A tyrosine on a strand beside a helix is the landmark of this site on a phage tail assembly chaperone protein, and the binder is a nanobody. All the structures and binding outcomes described here come from a model, and none is measured.

Target sequence: MPIAYTWQFDSLDVFPTYQTVTDAVESMHWRLTADDGLGHQAQAYGEQKTGPIDVNDFIPYDDLTLADVQGWCETQMGPDLDAVKAVLVGQINEQISPTVVSLPPPW

Starting nanobody: EVQLVESGGGLVQAGDSLRLSCTASGRTSGRIASAWFRQAPGKEREFVSVIITDDGSTDYADSVRGRFSISADSAKNTVYLQMNSLKPEDTAVYYCAVMQFEYDDDGPTLRMVDHWGQGTQVTVSS

Predicted complex (target, then binder):
Amino acid sequence: MPIAYTWQFDSLDVFPTYQTVTDAVESMHWRLTADDGLGHQAQAYGEQKTGPIDVNDFIPYDDLTLADVQGWCETQMGPDLDAVKAVLVGQINEQISPTVVSLPPPW
Amino acid sequence: EVQLVESGGGLVQAGDSLRLSCTASGRTSGRIASAWFRQAPGKEREFVSVIITDDGSTDYADSVRGRFSISADSAKNTVYLQMNSLKPEDTAVYYCAVMQFEYDDDGPTLRMVDHWGQGTQVTVSS
């Protein structure tokens, strides 16, 4: 069953001045939601630094899109993203088949 | 702040077993998830395994599935990686990380903590 992942960024931390550019993103406050399309969701968040900033391949802040920042975040997280997704899938599976359930008394 | 210490590495022969430990100091409240990563010389760090400590849910990278087993001892704030049938390709520095669950109105949200210790070297000779 395919899990859909949706990225959000609560905020971006910037260097107001960095070499020749302004408002260069230094870190990304990411949020990731996993959704199975069947009523089960799980969410994670964290902070991810952008890594080395290349002023020769720079996108002005006002031109940034979700896709741009998502691409940076996924690249820099690398295997951390694999760990996060594995946990989110586990959380969805627990909602589907809980380890512990509460039942009313039989009387 | 959580501090993590990995231990248990060493030099072994192909086919041998090792058990790695990851001990956390600084208490996390509620549910946590713990992960192992490894980095071989000249390669990018890669995901190895993860456990959600309360319910015991686990996952593994395909390269280690069936050979490695992750477990936890919550009383000791320790997560273990049992590595069986070791191969030279398992040679790497192994790191652990912790992720914490935080509760809000929508239920638990996982917070990535991104703390690693110094790592522990595993060397598997043929």
């Amino acid at each position: 069953m395919p899990i859909a992942y949706t990225w959000q960024f609560d905020s971006l931390d910037v260097f107001p001045t960095y070499q020749t550019v302004t408002d260069a993103v230094e870190s990304m406050h990411w949020r990731l939601t996993a959704d199975d399309g069947l009523g089960h969701q799980a969410q994670a968040y964290g902070e991810q630094k952008t890594g080395p900033i290349d002023v020769n391949d720079f996108i002005p802040y006002d031109d940034l899109t979700l896709a741009d920042v998502q691409g940076w975040c996924e690249t820099q997280m690398g295997p951390d993203l694999d760990a996060v997704k594995a946990v989110l899938v586990g959380q969805i599976n627990e909602q589907i088949s809980p380890t512990v359930v509460s039942l009313p008394p039989p009387w | 702040e959580v501090q993590l210490v990995e231990s248990g590495g060493g030099l072994v022969q192909a086919g041998d077993s090792l058990r790695l430990s990851c001990t956390a100091s600084g208490r996390t409240s509620g549910r946590i998830a713990s992960a192992w990563f490894r980095q071989a010389p000249g390669k990018e760090r890669e995901f190895v395994s993860v456990i959600i400590t309360d319910d015991g849910s686990t996952d593994y990278a395909d390269s280690v599935r069936g050979r490695f087993s992750i477990s936890a001892d919550s009383a000791k704030n320790t997560v273990y990686l049992q590595m069986n049938s070791l191969k030279p390709e398992d040679t790497a520095v192994y790191y652990c990380a912790v992720m914490q669950f935080e509760y809000d109105d929508d239920g638990p949200t996982l917070r990535m903590v991104d703390h690693w210790g110094q790592g522990t070297q595993v060397t598997v000779s043929s």

Numbering runs sequentially along each chain and follows no antibody scheme. At the start, the nanobody's third binding loop, CDR3, makes backbone hydrogen bonds with that tyrosine, target Y45, and with target Q43. Residues from all three loops gather around V87 on the target helix, while the framework covers target P79, D80 and A83. Each trial is compared with the parent sequence, meaning the best design so far.

What comes of changing R to L at position 111 and M to Y at position 112, both in CDR3? Predicted binding is weaker. In the parent, binder R111 lies against target Y45, while binder M112 touches target W30 and D80 and bonds to the Y45 backbone. The model cannot place the variant reliably, so the cause stays open.

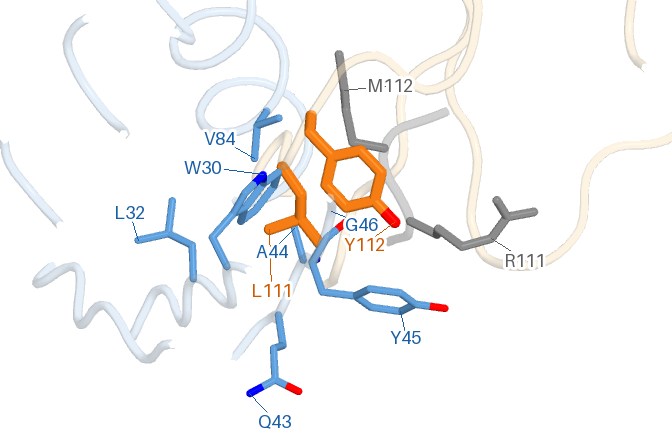
Binder R to L at position 111 and M to Y at position 112 are overlaid near target W30 and Y45, with old side chains gray, new ones orange and target residues blue. Here and below, any dashes link polar atoms that lie close in one sampled model; a bond that most other predictions lack is treated as absent in the text.

What if CDR3 takes D to E at position 104, P to I at position 108, T to K at position 109 and L to V at position 110? Predicted binding is stronger, and this becomes the parent sequence. The pose shifts: binder I108 takes over the backbone bonds to target Q43 and Y45 from binder L110, and rests against target A44, V87 and Q91. Binder V110 meets target W30 and bonds to the Y45 backbone, with binder K109 and, faintly, E104 also touching that tyrosine. Isoleucine and valine favor extended backbones, which may suit this strand pairing, though no change is tested alone.

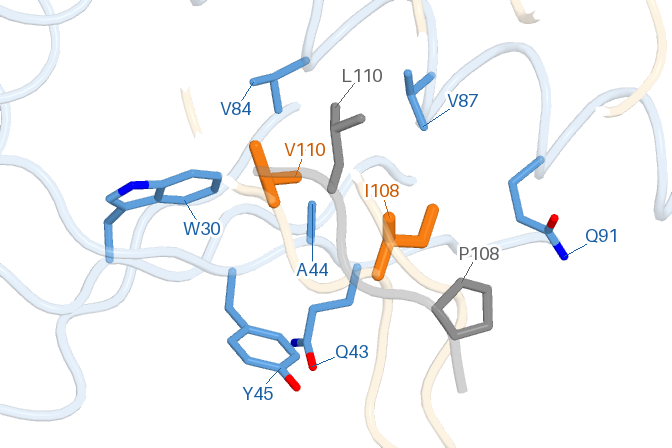
Binder P to I at position 108 and L to V at position 110 are overlaid beside target W30, Q43, Y45 and V87.

How does the design fare with D to E at position 55 and F to R at position 101? It is far less likely to bind, by the model, and has no dependable pose. The first change, in CDR2, keeps a negative charge where the parent's lies close to target E94. The second puts a charge where a ring covered target V87, plausibly a poor match for that nonpolar surface.

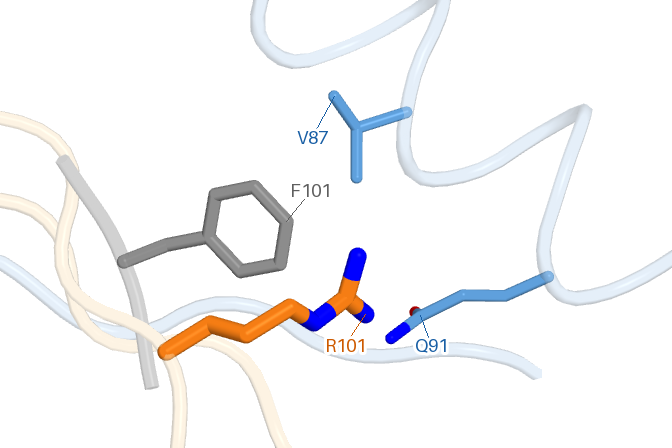
Binder F to R at position 101 appears with target V87 and Q91.

What follows from F to L at position 101, G to E at position 107, K to G at position 109 and V to L at position 110? Predicted binding weakens. Binder E107 gains a salt bridge with target R31, and binder L110 reaches target A44 and V84. However, binder G109 only grazes target Y45, binder L101 has no steady partner, and binder M99 leaves target V84 and V87. The lost packing may outweigh the new charge pair.

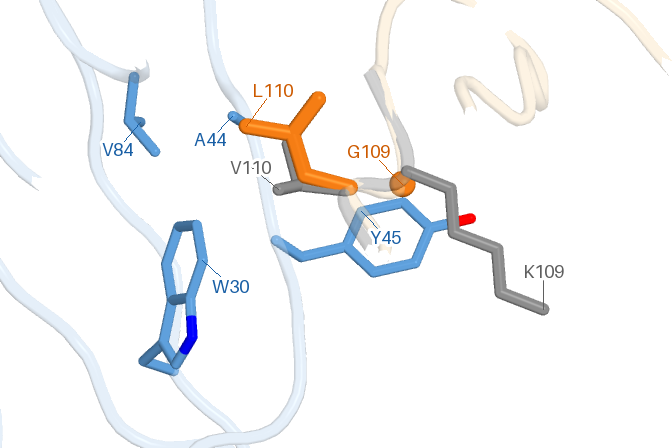
Binder K to G at position 109 and V to L at position 110 are shown with target W30, A44, Y45 and V84.

And F to L at position 101 with Y to V at position 103 and V to Y at position 110? By the model, this variant is less likely to bind. Binder Y110 keeps the backbone bond to target Y45 and reaches target V84, but binder I108 loses target A44 and V87, and binder M99 loses target V84. The smaller binder residues at 101 and 103 also draw back from the helix. The bulky tyrosine may be displacing its neighbors.

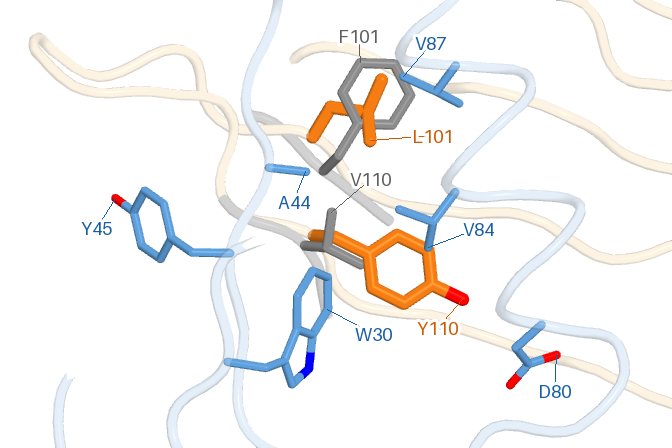
Binder V to Y at position 110 and F to L at position 101 appear among target W30, Y45, V84 and V87.

What happens with S to P at position 29 and F to L at position 101? Predicted binding is much stronger, and both changes enter the parent sequence. Binder L101 holds the contact with target V87, and binder F47 and D59 gain target A83 and A86 respectively, although binder I108 loses target V87. Position 29, in CDR1, has no steady contact before or after. Proline might stiffen that loop, but the contacts do not explain so large a gain, and the same leucine appears in two weaker variants.

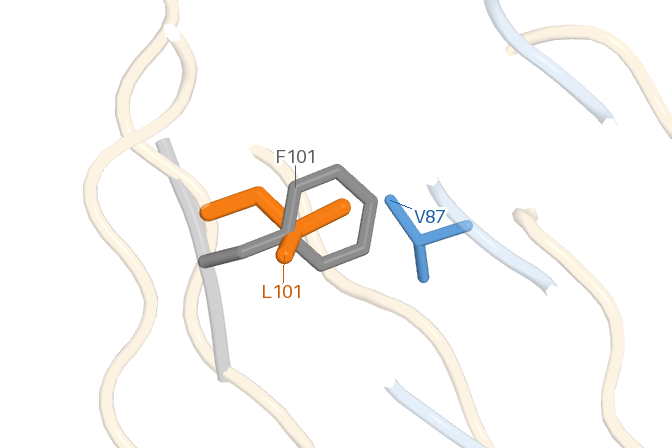
Binder F to L at position 101 is drawn beside target V87.

What is the effect of V to L at position 50, D to E at position 106 and M to L at position 112? The model predicts weaker binding. Binder E106 keeps a backbone hydrogen bond to target R31 but loses the salt bridge. In CDR2, binder L50 reaches target A83 and V87 while binder I52 loses that valine, suggesting competition for space. Binder L112 still touches target D80.

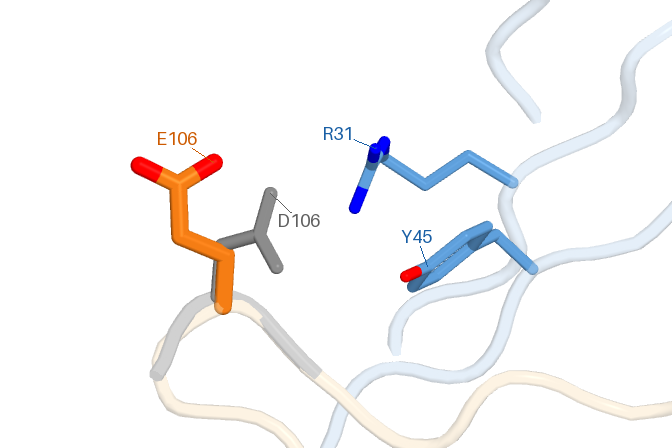
Binder D to E at position 106 is shown with target R31 and Y45.

What about Q to L at position 100, D to S at position 106 and G to T at position 107? The design is more likely to bind, by the model, and becomes the parent sequence. Binder S106 trades the links to target R31 for a backbone bond with target Q43, and binder T107 lies against target Q43 and Y45, which glycine hardly reached. Binder Y103, H115 and W116 gain contacts with target Q91, D80 and P79 respectively. Longer strand pairing is a plausible reason, while any effect of binder L100 is probably indirect, since it has no steady target contact.

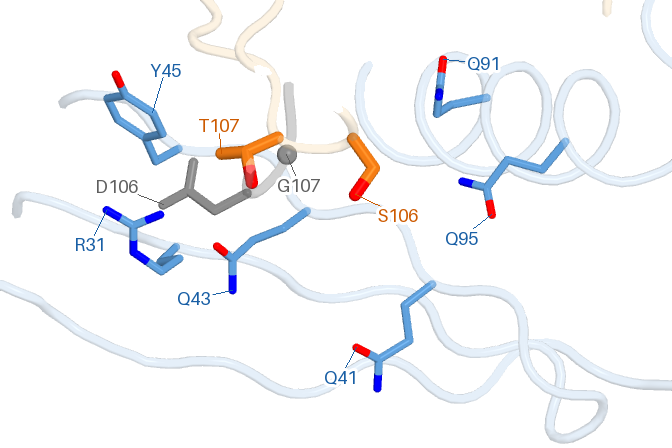
Binder D to S at position 106 and G to T at position 107 are overlaid near target R31, Q43 and Y45.

How do I to N at position 52 and M to S at position 112 play out? Predicted binding is far weaker. Binder N52 only brushes target V87, and binder S112 lets go of target D80. The bonds from binder S106 to target Q43 and binder H115 to target D80 also vanish. These polar side chains probably cannot replace the packing of the hydrophobic ones.

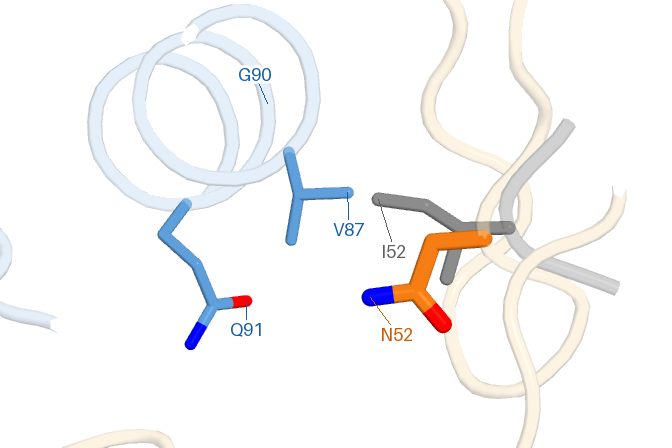
Binder I to N at position 52 appears with target V87, G90 and Q91.

What results from A to R at position 35, D to N at position 59 and V to M at position 110? The model finds binding much less likely. Binder R35 forms a salt bridge with target D80, binder N59 stays on target A86, and binder M110 reaches target A44, V84 and V87. Yet the pose shifts, separating binder M99 from target V87 and binder T107 from target Y45, and breaking binder S106's backbone bond. The longer side chains may push the loop out of alignment.

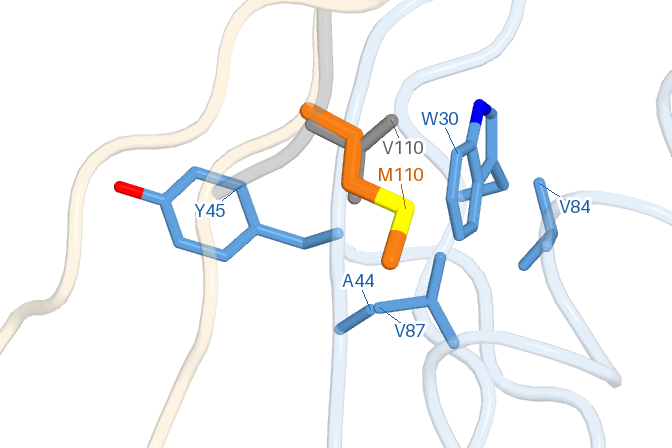
Binder V to M at position 110 is drawn among target W30, A44, Y45, V84 and V87.

What if the changes are L to P at position 101, S to A at position 106, T to N at position 107 and M to F at position 112? Predicted binding becomes much weaker, and no trustworthy pose emerges. In the parent, these binder positions touch target V87, Q43, Y45 and D80, so helix and strand contacts are both at stake. Proline may also distort CDR3, but no single cause can be assigned.

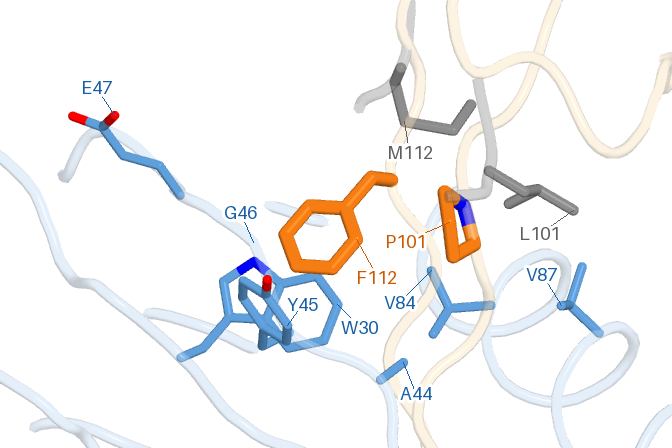
Binder M to F at position 112 and L to P at position 101 are overlaid near target W30, Y45 and V87.

Where do D to G at position 105 and S to D at position 106 lead? Predicted binding is about the same, and the parent sequence stays. Binder D106 preserves the backbone bond with target Q43 and adds hydrogen bonds to target Q91 and Q95, while binder position 105 skims target Q91 either way. The new polar bonds may do little more than replace bonds to water.

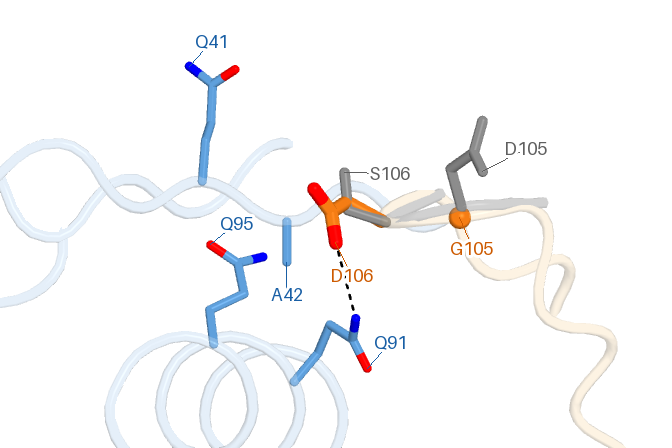
Binder D to G at position 105 and S to D at position 106 appear with target Q41, Q91 and Q95.

How does S to D at position 106 fare alongside I to P at position 52 and D to L at position 105? This design is far less likely to bind, by the model, and its placement is uncertain. Because binder D106 is tolerated in the previous trial, suspicion falls on the other changes. Proline removes the isoleucine that covers target V87 and could bend CDR2.

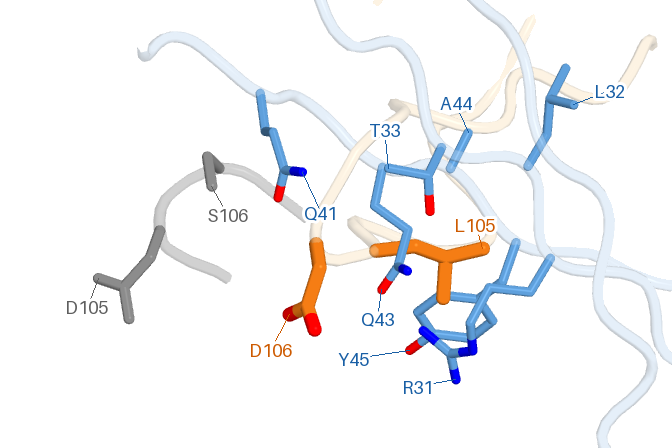
Binder D to L at position 105 and S to D at position 106 are overlaid near target R31, Q41 and Q43.

What do T to L at position 107 and V to P at position 110 do? They make predicted binding far weaker. Binder L107 retains the contacts with target Q43 and Y45. Binder P110 nestles against target W30, A44 and V84, but the backbone bond to target Y45 is gone, as are contacts made by binder M99, H115 and W116. Proline has no amide hydrogen to donate, so it likely interrupts the strand pairing.

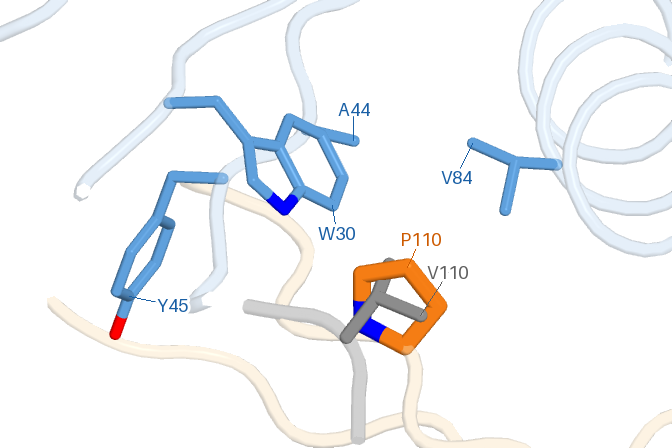
Binder V to P at position 110 is shown with target W30, A44, Y45 and V84.

What comes of I to E at position 52, L to A at position 101, S to N at position 106 and T to S at position 107? Binding is predicted to be much weaker, with no reliable structure to inspect. Binder I52 and L101 both cover target V87 in the parent, so charging one and shortening the other may undo that nonpolar patch. The changes along the strand could also contribute.

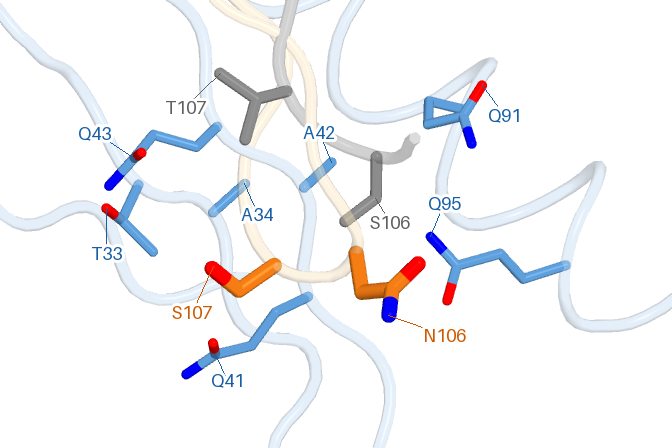
Binder S to N at position 106 and T to S at position 107 are overlaid near target Q41, Q43 and Q91.

And R to G at position 31, Y to H at position 103, T to V at position 107 and K to N at position 109? By the model, binding is far less likely, and the pose is unresolved. Binder R31 has no steady contact in the parent, whereas the other three rest on target Q91, Q43 and Y45. Disturbing that packing is one possible explanation.

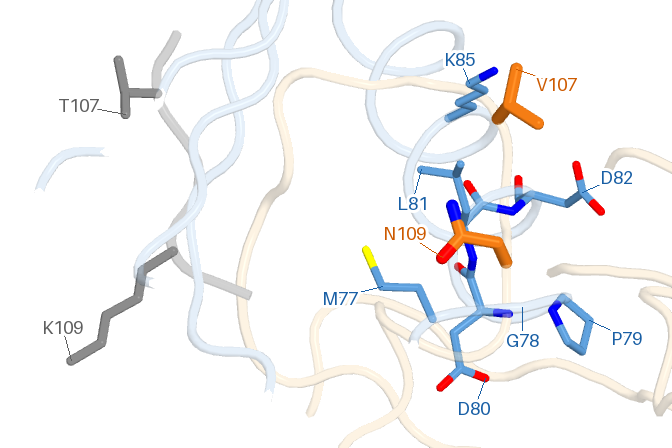
Binder T to V at position 107 and K to N at position 109 appear in an overlay with target P79, D80 and D82.

What happens with A to G at position 35, V to A at position 50, I to V at position 52 and M to I at position 99? Predicted binding is much weaker, and the model settles on no firm arrangement. In the parent, all four lie at the target helix, with binder M99 spanning target A83, V84 and V87. Trimming three side chains and branching the fourth may leave gaps there.

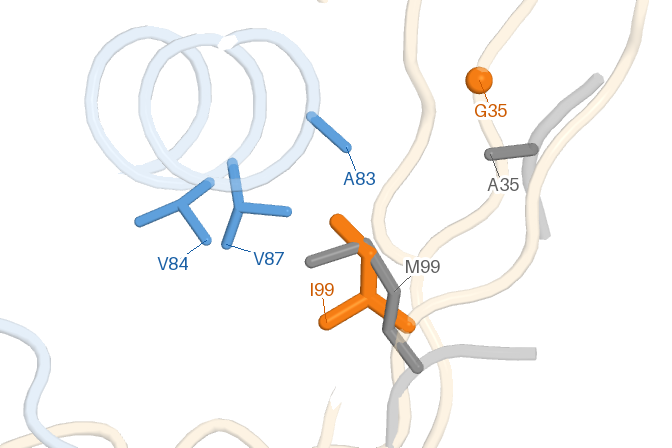
Binder M to I at position 99 and A to G at position 35 are drawn with target A83, V84 and V87.

The best design overall comes from the eighth trial, and its predicted binding is far stronger than that of the starting nanobody. It carries P29, L100, L101, E104, S106, T107, I108, K109 and V110.

Final nanobody: EVQLVESGGGLVQAGDSLRLSCTASGRTPGRIASAWFRQAPGKEREFVSVIITDDGSTDYADSVRGRFSISADSAKNTVYLQMNSLKPEDTAVYYCAVMLLEYEDSTIKVRMVDHWGQGTQVTVSS

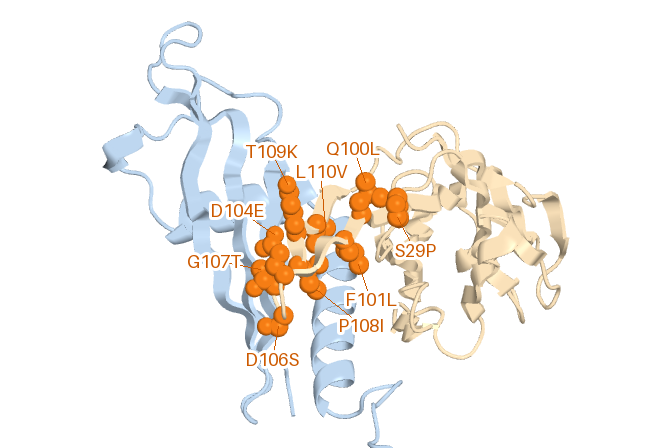
The whole final complex shows the target in pale blue and the binder in pale orange, with side chains that differ from the start as orange spheres.

The predictions favor a binder that pairs with the target strand while covering the neighboring helix. Along the strand, binder S106, I108 and V110 supply backbone bonds to target Q43 and Y45, and binder T107 and K109 lay their side chains against the tyrosine. A compact valine appears to suit position 110, since the later variants with a larger residue or proline there all fare worse, though each carries other changes.

On the helix, the predictions favor hydrophobic side chains at binder positions 52, 99 and 101 around target V87, methionine at binder position 112 against target D80, and the framework aromatics F37, F47 and W116 around target P79. They disfavor combinations that put charge, polarity or proline into the patch around target V87, or that broadly trim it. A new salt bridge is not expected to compensate for lost packing or disrupted backbone pairing.